# Edits to a minibinder against an Hpt domain protein

The target was an Hpt domain protein from Planctomycetota.

Target sequence: MTSTTTTNSSIIDYDELIDRMMGSAAMASRMLKRFVETARVDCDDLESTVRLGDKSTLSSLAHRHKGTARTMAMPRVAEVAAELERRAHSDSTSELLGLVDELRQLHGEVSRIEEIGLSNLPCNQGREE

Starting binder sequence: EEEEDDDDLAELIKRILRLFDFLEDYYPNDDDAIKIVGKAKDAVANGDFEEFIDEIRDHDDFVADYIIFLVEKLLKAAQ

A model of the two together, with the target as the first chain:
């Protein structure tokens, strides 16, 4: 058995997201669009804060991003945001910028999912039952 | 009769309150999101749905949008 069965390593847990949105696929799509629309600004703010050395603000911004990602059922995004939050006071600028780059890569993947549409993803094929 | 409507609203309130608890689990106590959740809980307790929505509508914020959606469902169900 692989570590995944029907839903492969999806960056968004579709079933959890739909449940979070009270069964509303329309609301899930709206909130996903909202998330994608703000993702670049959020990452730009994180990067600027890292470069300024403002560790307290960085930790706060990362924590909020973690909460937003968990609300959207995006465990990989939440995990990187949690790392950024935990390491904000200990890591070098270069290491923290690496975590922000990881977030940007994940946000790119989320943006492609938003463009494709949640129900059209291969990992959601089981819902066609 | 109204018993079926009361049961549906009560079940919706319970579910939405659990979603508020979920948000509190993932945001720190001093985050603005927690303050918004607290106001939403007060609005649910007092039935002040429209007042809450009007107060929060100007927040251009992900969490505010989600909580407004939840409270709007309660407002609709209470009508």
């Amino acid at each position: 058995m692989t570590s995944t069965t029907t839903t492969n390593s999806s960056i968004i847990d579709y079933d959890e997201l739909i449940d979070r949105m009270m069964g509303s696929a329309a609301m899930a799509s709206r909130m996903l669009k909202r998330f994608v629309e703000t993702a670049r600004v959020d990452c730009d703010d994180l990067e600027s804060t890292v470069r300024l050395g403002d560790k307290s603000t960085l930790s706060s911004l990362a924590h909020r991003h973690k909460g937003t990602a968990r609300t959207m059922a995006m465990p990989r995004v939440a995990e990187v945001a949690a790392e950024l939050e935990r390491r904000a006071h200990s890591d070098s600028t270069s290491e923290l910028l690496g975590l922000v780059d990881e977030l940007r890569q994940l946000h790119g993947e989320v943006s492609r999912i938003e463009e494709i549409g949640l129900s059209n993803l291969p990992c959601n094929q089981g819902r066609e039952e | 009769e109204e018993e079926e409507d009361d049961d549906d609203l009560a079940e919706l309130i319970k579910r939405i309150l659990r979603l508020f608890d979920f948000l509190e689990d993932y945001y720190p106590n001093d985050d603005d999101a927690i303050k918004i959740v607290g106001k939403a809980k007060d609005a649910v307790a007092n039935g002040d749905f429209e007042e809450f929505i009007d107060e929060i509508r100007d927040h251009d914020d992900f969490v505010a949008d989600y909580i407004i959606f939840l409270v709007e469902k309660l407002l609709k169900a209470a009508q």

All structures and binding outcomes described here were computed by a predictive model, and none was measured.

## F69->W/K73->I

The first mutant altered helix 4 of the starting design, its parent. Binder F69 had rested against target M21, M22 and M27, and binder K73 against M22. Predicted binding was essentially unchanged, and the parent was kept. W69 retained the methionine contacts and reached target S24, while I73 only grazed M22. The site seemed to have room for a larger ring, although opposing effects of the two edits could not be excluded.

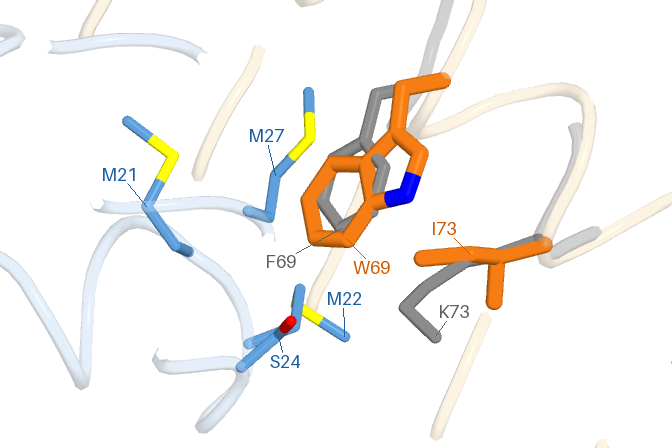
The F69->W/K73->I site with target M21, M22, S24 and M27, showing old side chains in gray, new ones in orange and target residues in blue. The close-ups each come from a single predicted structure, whose polar contacts are dashed; some don't hold up in repeat predictions, and the text doesn't count them.

## D65->N

In helix 4, binder D65 lay against target M31 and formed a salt bridge with target R34. Its replacement by asparagine was predicted to impair binding and was not retained. N65 still touched M31, but the neutral amide could not form the salt bridge, a likely cause of the decline. Binder Y27 also lost its hydrogen bonds to the backbone of target G67 and T68.

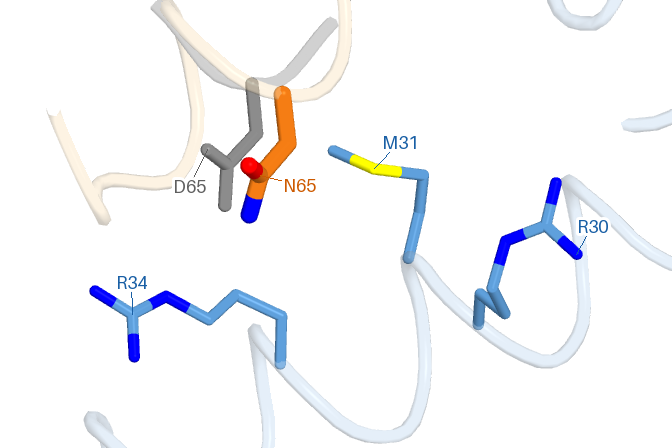
D65->N beside target R30, M31 and R34.

## Y26->F/N29->K

Binder Y26, in helix 1, leaned on target R70, whereas N29 in the following loop had no persistent partner. The modelled interaction got stronger, and this mutant became the parent. F26 lay against target R20, G67, R70 and T71, while K29 made no lasting contact. Removing the hydroxyl may have let the ring settle among the nonpolar parts of these residues, but neither edit was tested alone.

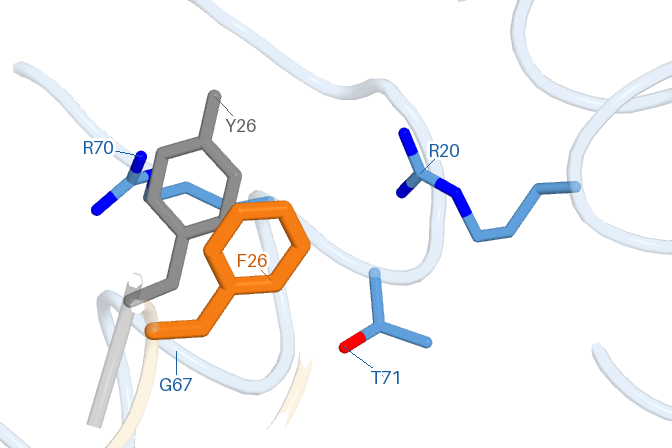
Y26->F with target R20, G67, R70 and T71.

## F62->Y/D65->N

Binder F62, in helix 4, occupied a largely hydrophobic patch formed by target M31, R34, F35, T68, T71 and M72. Binder D65 touched M31 and paired with R34. The mutant scored far below the parent and was discarded. The model could not place it on the target with confidence. Burying a hydroxyl may have added to the cost already seen for D65->N, though the tyrosine's share was not isolated.

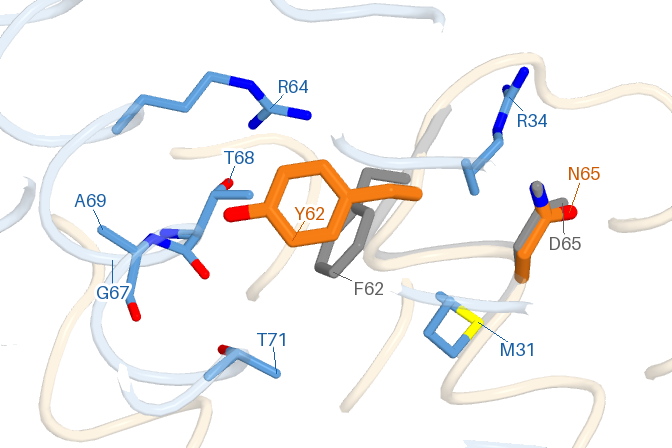
F62->Y/D65->N laid onto the parent's pose, with target M31, R34, R64, G67, T68, A69 and T71.

## K73->F

Binder K73 contacted target M22 from helix 4. With phenylalanine there, predicted binding stayed about level, so the parent remained. F73 touched the same methionine, suggesting that in this background a ring offered little more than the aliphatic stem of lysine.

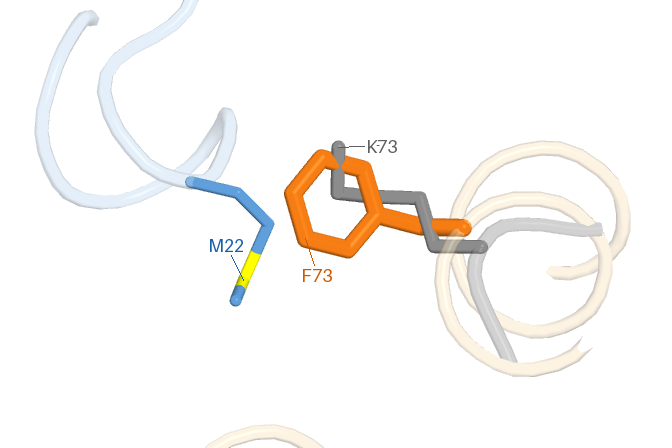
K73->F next to target M22.

## R15->K

Binder R15, in helix 1, formed a salt bridge with target D19 and lay along M22. The lysine mutant scored about the same as the parent and was not adopted. K15 preserved both interactions, as was reasonable for another long, positively charged side chain.

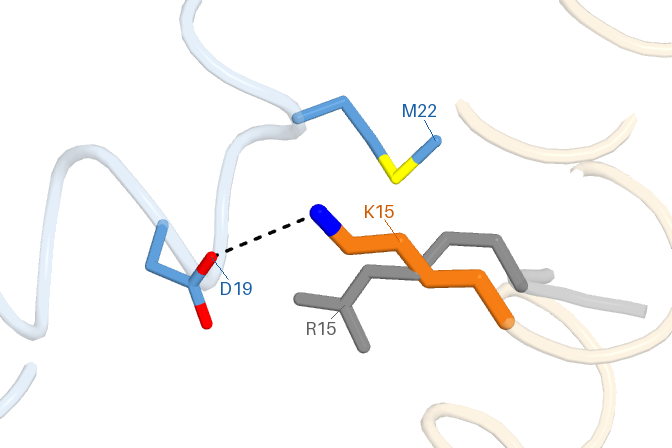
R15->K with target D19 and M22.

## Y27->T

Binder Y27, in helix 1, lay over target R64, G67 and T68 and hydrogen-bonded to both the backbone and side chain of T68. The threonine mutant was expected to be a much weaker binder and was dropped. T27 merely brushed target H63, and neighbouring binder F26 lost contact with target R20 and T71. Glycine leaves an opening on a helix surface that a flat ring can cover, and threonine was probably too short either to cover G67 or to reach T68.

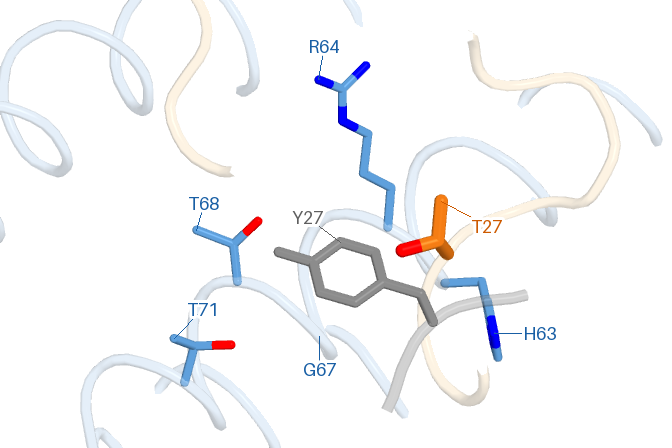
Y27->T with target H63, R64, G67, T68 and T71.

## F69->H

Histidine replaced the binder phenylalanine that sat against target M21, M22 and M27. The modelled interaction got much weaker, and the parent stood. The binder adopted a different pose, in which H69 had no stable target contact. A polar imidazole may have been poorly suited to the methionines, but the contacts did not establish why the whole binder moved.

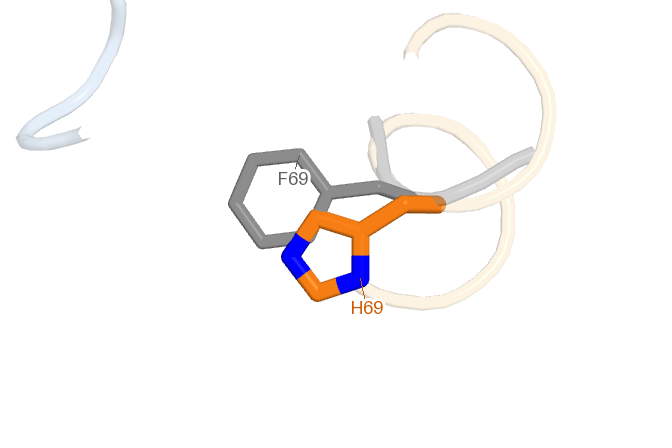
The F69->H site, with the parent overlaid on the mutant's pose and no target residue drawn.

## P28->K

Binder P28, in the loop after helix 1, rested on target H63. Lysine at this position was predicted to improve binding, and the edit was carried forward. The backbones of binder K28 and K29 both hydrogen-bonded to H63, and K29 also packed against it and formed a salt bridge with target E85. Binder D31 lost a salt bridge with target R64. Proline lacks a backbone NH and restricts the chain, so its removal probably mattered more than the added charge, freeing the loop to bring the earlier K29 edit into play.

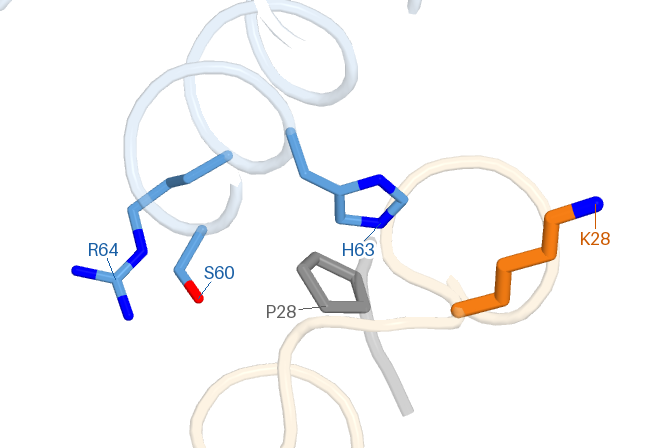
P28->K with target S60, H63 and R64.

## F62->Q

Binder F62 was nestled among target M31, F35, T68, T71 and M72. Predicted binding was sharply reduced with glutamine, and the mutant was set aside. The binder took up another pose, with Q62 against target R30. A flexible polar amide presumably could not replace the ring in this hydrophobic patch, a reading consistent with the earlier F62->Y/D65->N result.

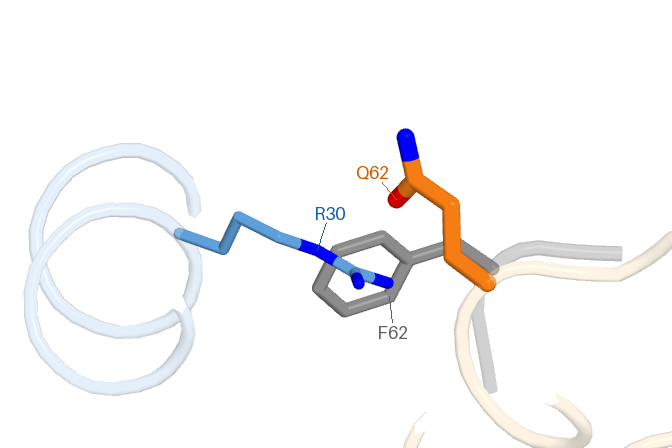
F62->Q and target R30, with the parent overlaid on the mutant's pose.

## K73->F with K28 present

Binder K73, still against target M22, was again changed to phenylalanine. This mutant scored above the parent and replaced it. F73 packed against M22, and binder L12 took up contact with that methionine as binder L19 lost it. Binder R15 also regained its salt bridge with target D19. The ring may have helped arrange the side chains around M22, but the contacts did not explain why the benefit appeared only after the distant P28->K edit.

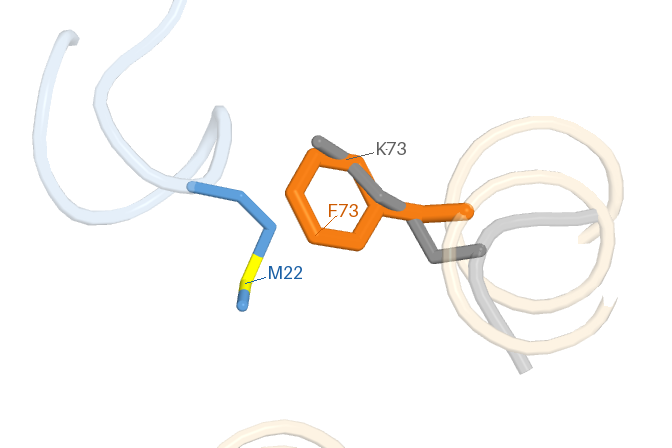
K73->F beside target M22.

## R15->K with K28 and F73 present

In the new parent, binder R15 paired with target D19 and touched M22. Lysine again made no appreciable difference to predicted binding, and arginine was kept. K15 retained the M22 contact but this time formed no salt bridge, suggesting that the charge pair contributed little.

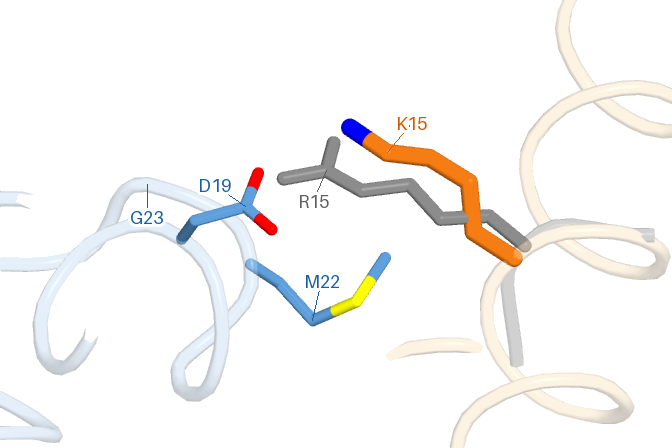
R15->K with target D19, M22 and G23.

## F69->S

Serine replaced binder F69, removing the ring that contacted target M21, M22 and M27. The modelled interaction was about as strong as before, and the parent was retained. S69 touched only M27, which binder Y66 and L70 now also reached, perhaps compensating for the ring. A large hydrophobic residue was thus apparently dispensable here, and polarity alone could not account for the histidine result in the earlier parent.

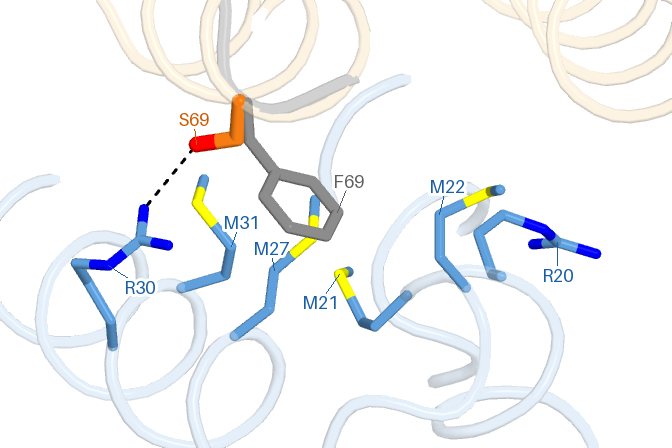
F69->S with target R20, M21, M22, M27, R30 and M31.

## D61->E

Binder D61, in the loop before helix 4, made only glancing contact with target R34. The glutamate mutant scored level with the parent and was not taken further. E61 skimmed target R34 and R64, while binder F69 shifted from target M21 and M22 toward R30 and M31. The longer acid apparently found no firm partner in either arginine.

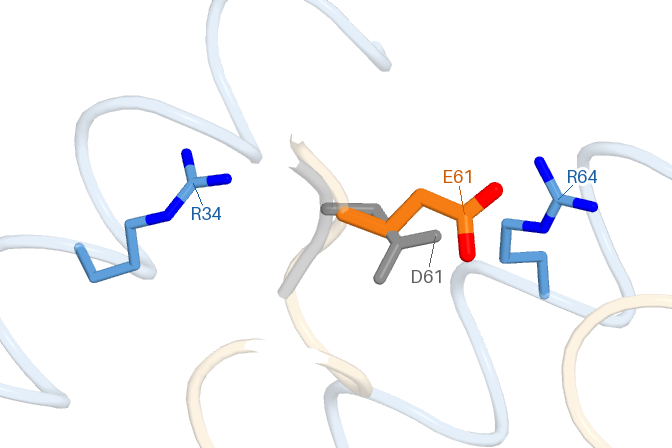
D61->E with target R34 and R64.

## D30->V

Binder D30, in the loop after helix 1, formed a salt bridge with target R64. Valine was predicted to impair binding severely, so the aspartate stayed. V30 still touched R64, but binder D25 lost its salt bridge with target R70, and binder F26 left target R20. A new bridge from binder D61 to R64 did not make up the loss. The carboxylate probably helped hold the loop and the adjoining helix end in position.

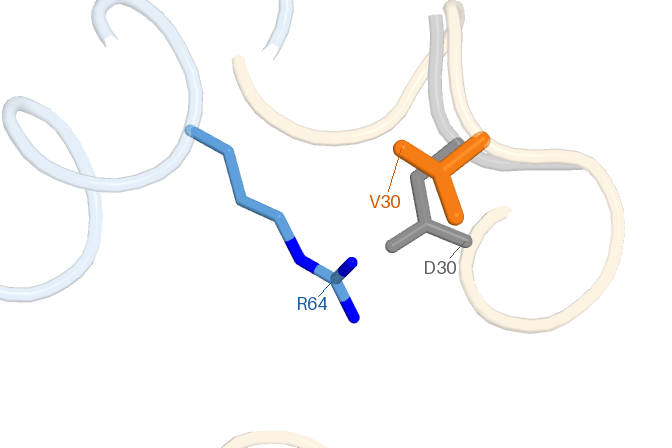
D30->V and target R64, with the parent overlaid on the mutant's pose.

## R15->Q

This edit removed the charge from binder R15, which paired with target D19 and lay against M22. Predicted binding was effectively unchanged, and the parent continued. Q15 kept only the M22 contact. Together with the lysine mutants, this implied that the D19 salt bridge was optional.

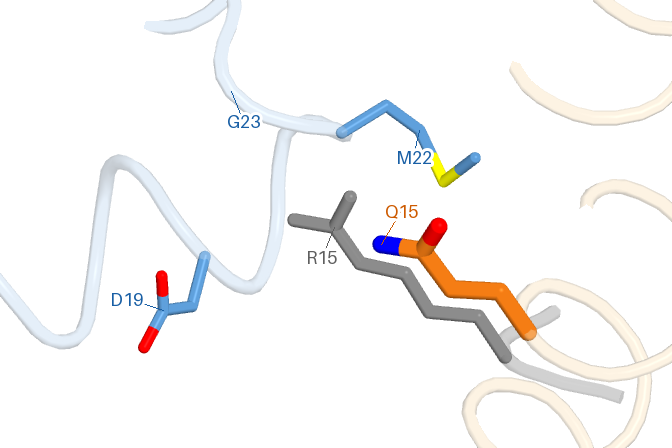
R15->Q with target D19, M22 and G23.

## L12->A

Binder L12, in helix 1, was among the side chains surrounding target M22. The alanine mutant was expected to bind about as well as the parent, which was kept. A12 scarcely reached M22, and binder L70 also lost contact with it. The remaining neighbours of this methionine probably provided enough cover.

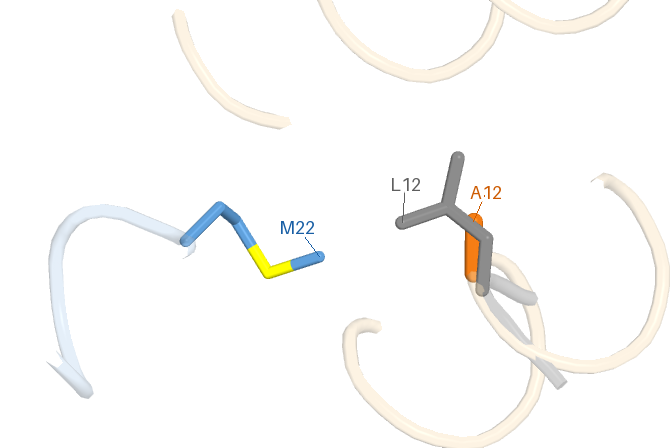
L12->A beside target M22.

## L12->A/F69->S

This mutant shortened both binder L12, which touched target M22, and binder F69, which touched M21, M22 and M27. It scored close to the parent and did not displace it. A12 was nearly clear of M22, S69 contacted only M27, and binder Y66 gained contact with target M31. Tolerance of both truncations suggested that packing on this side of the interface was partly redundant.

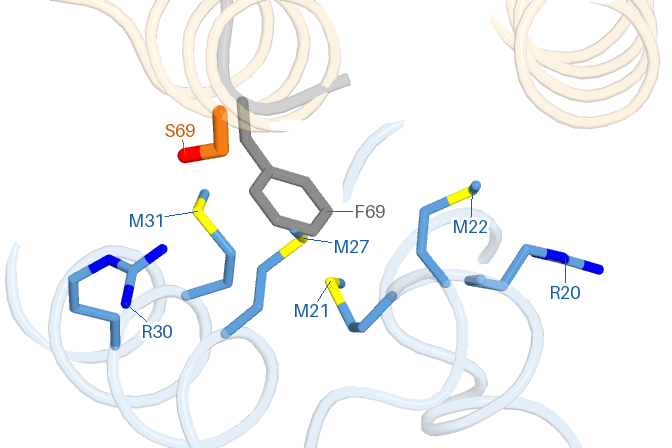
F69->S in the L12->A/F69->S mutant, with target R20, M21, M22, M27, R30 and M31.

## The final design and the target's preferences

The best design carried Y26->F/P28->K/N29->K/K73->F. It was predicted to bind far more strongly than the starting design, with a confidently modelled interface.

Final binder sequence: EEEEDDDDLAELIKRILRLFDFLEDFYKKDDDAIKIVGKAKDAVANGDFEEFIDEIRDHDDFVADYIIFLVEFLLKAAQ

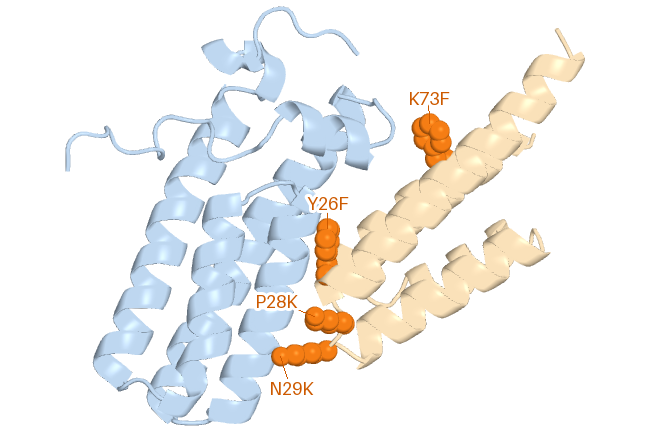
The final complex, with the target in pale blue, the binder in pale orange and side chains that differ from the start as orange spheres.

The predictions favored an interface built on aromatic anchors: phenylalanine at binder position 62, against target M31, F35, T68, T71 and M72, and tyrosine at 27, covering target G67 and hydrogen-bonding to T68. They also favored acids at binder positions 30 and 65, opposite target R64 and R34. Phenylalanine at 26 and lysine at 29 were favored as a pair, and replacing proline at 28 with lysine let the loop engage target H63 and E85.

Around target M22 the predictions were more permissive. Phenylalanine at binder position 73 helped only with K28 present, and positions 12, 15 and 69 accepted smaller side chains, while 61 accepted either acid. The changes to avoid, by these predictions, were a polar side chain at 62, a short one at 27, loss of the negative charge at 30 or 65, and histidine at 69.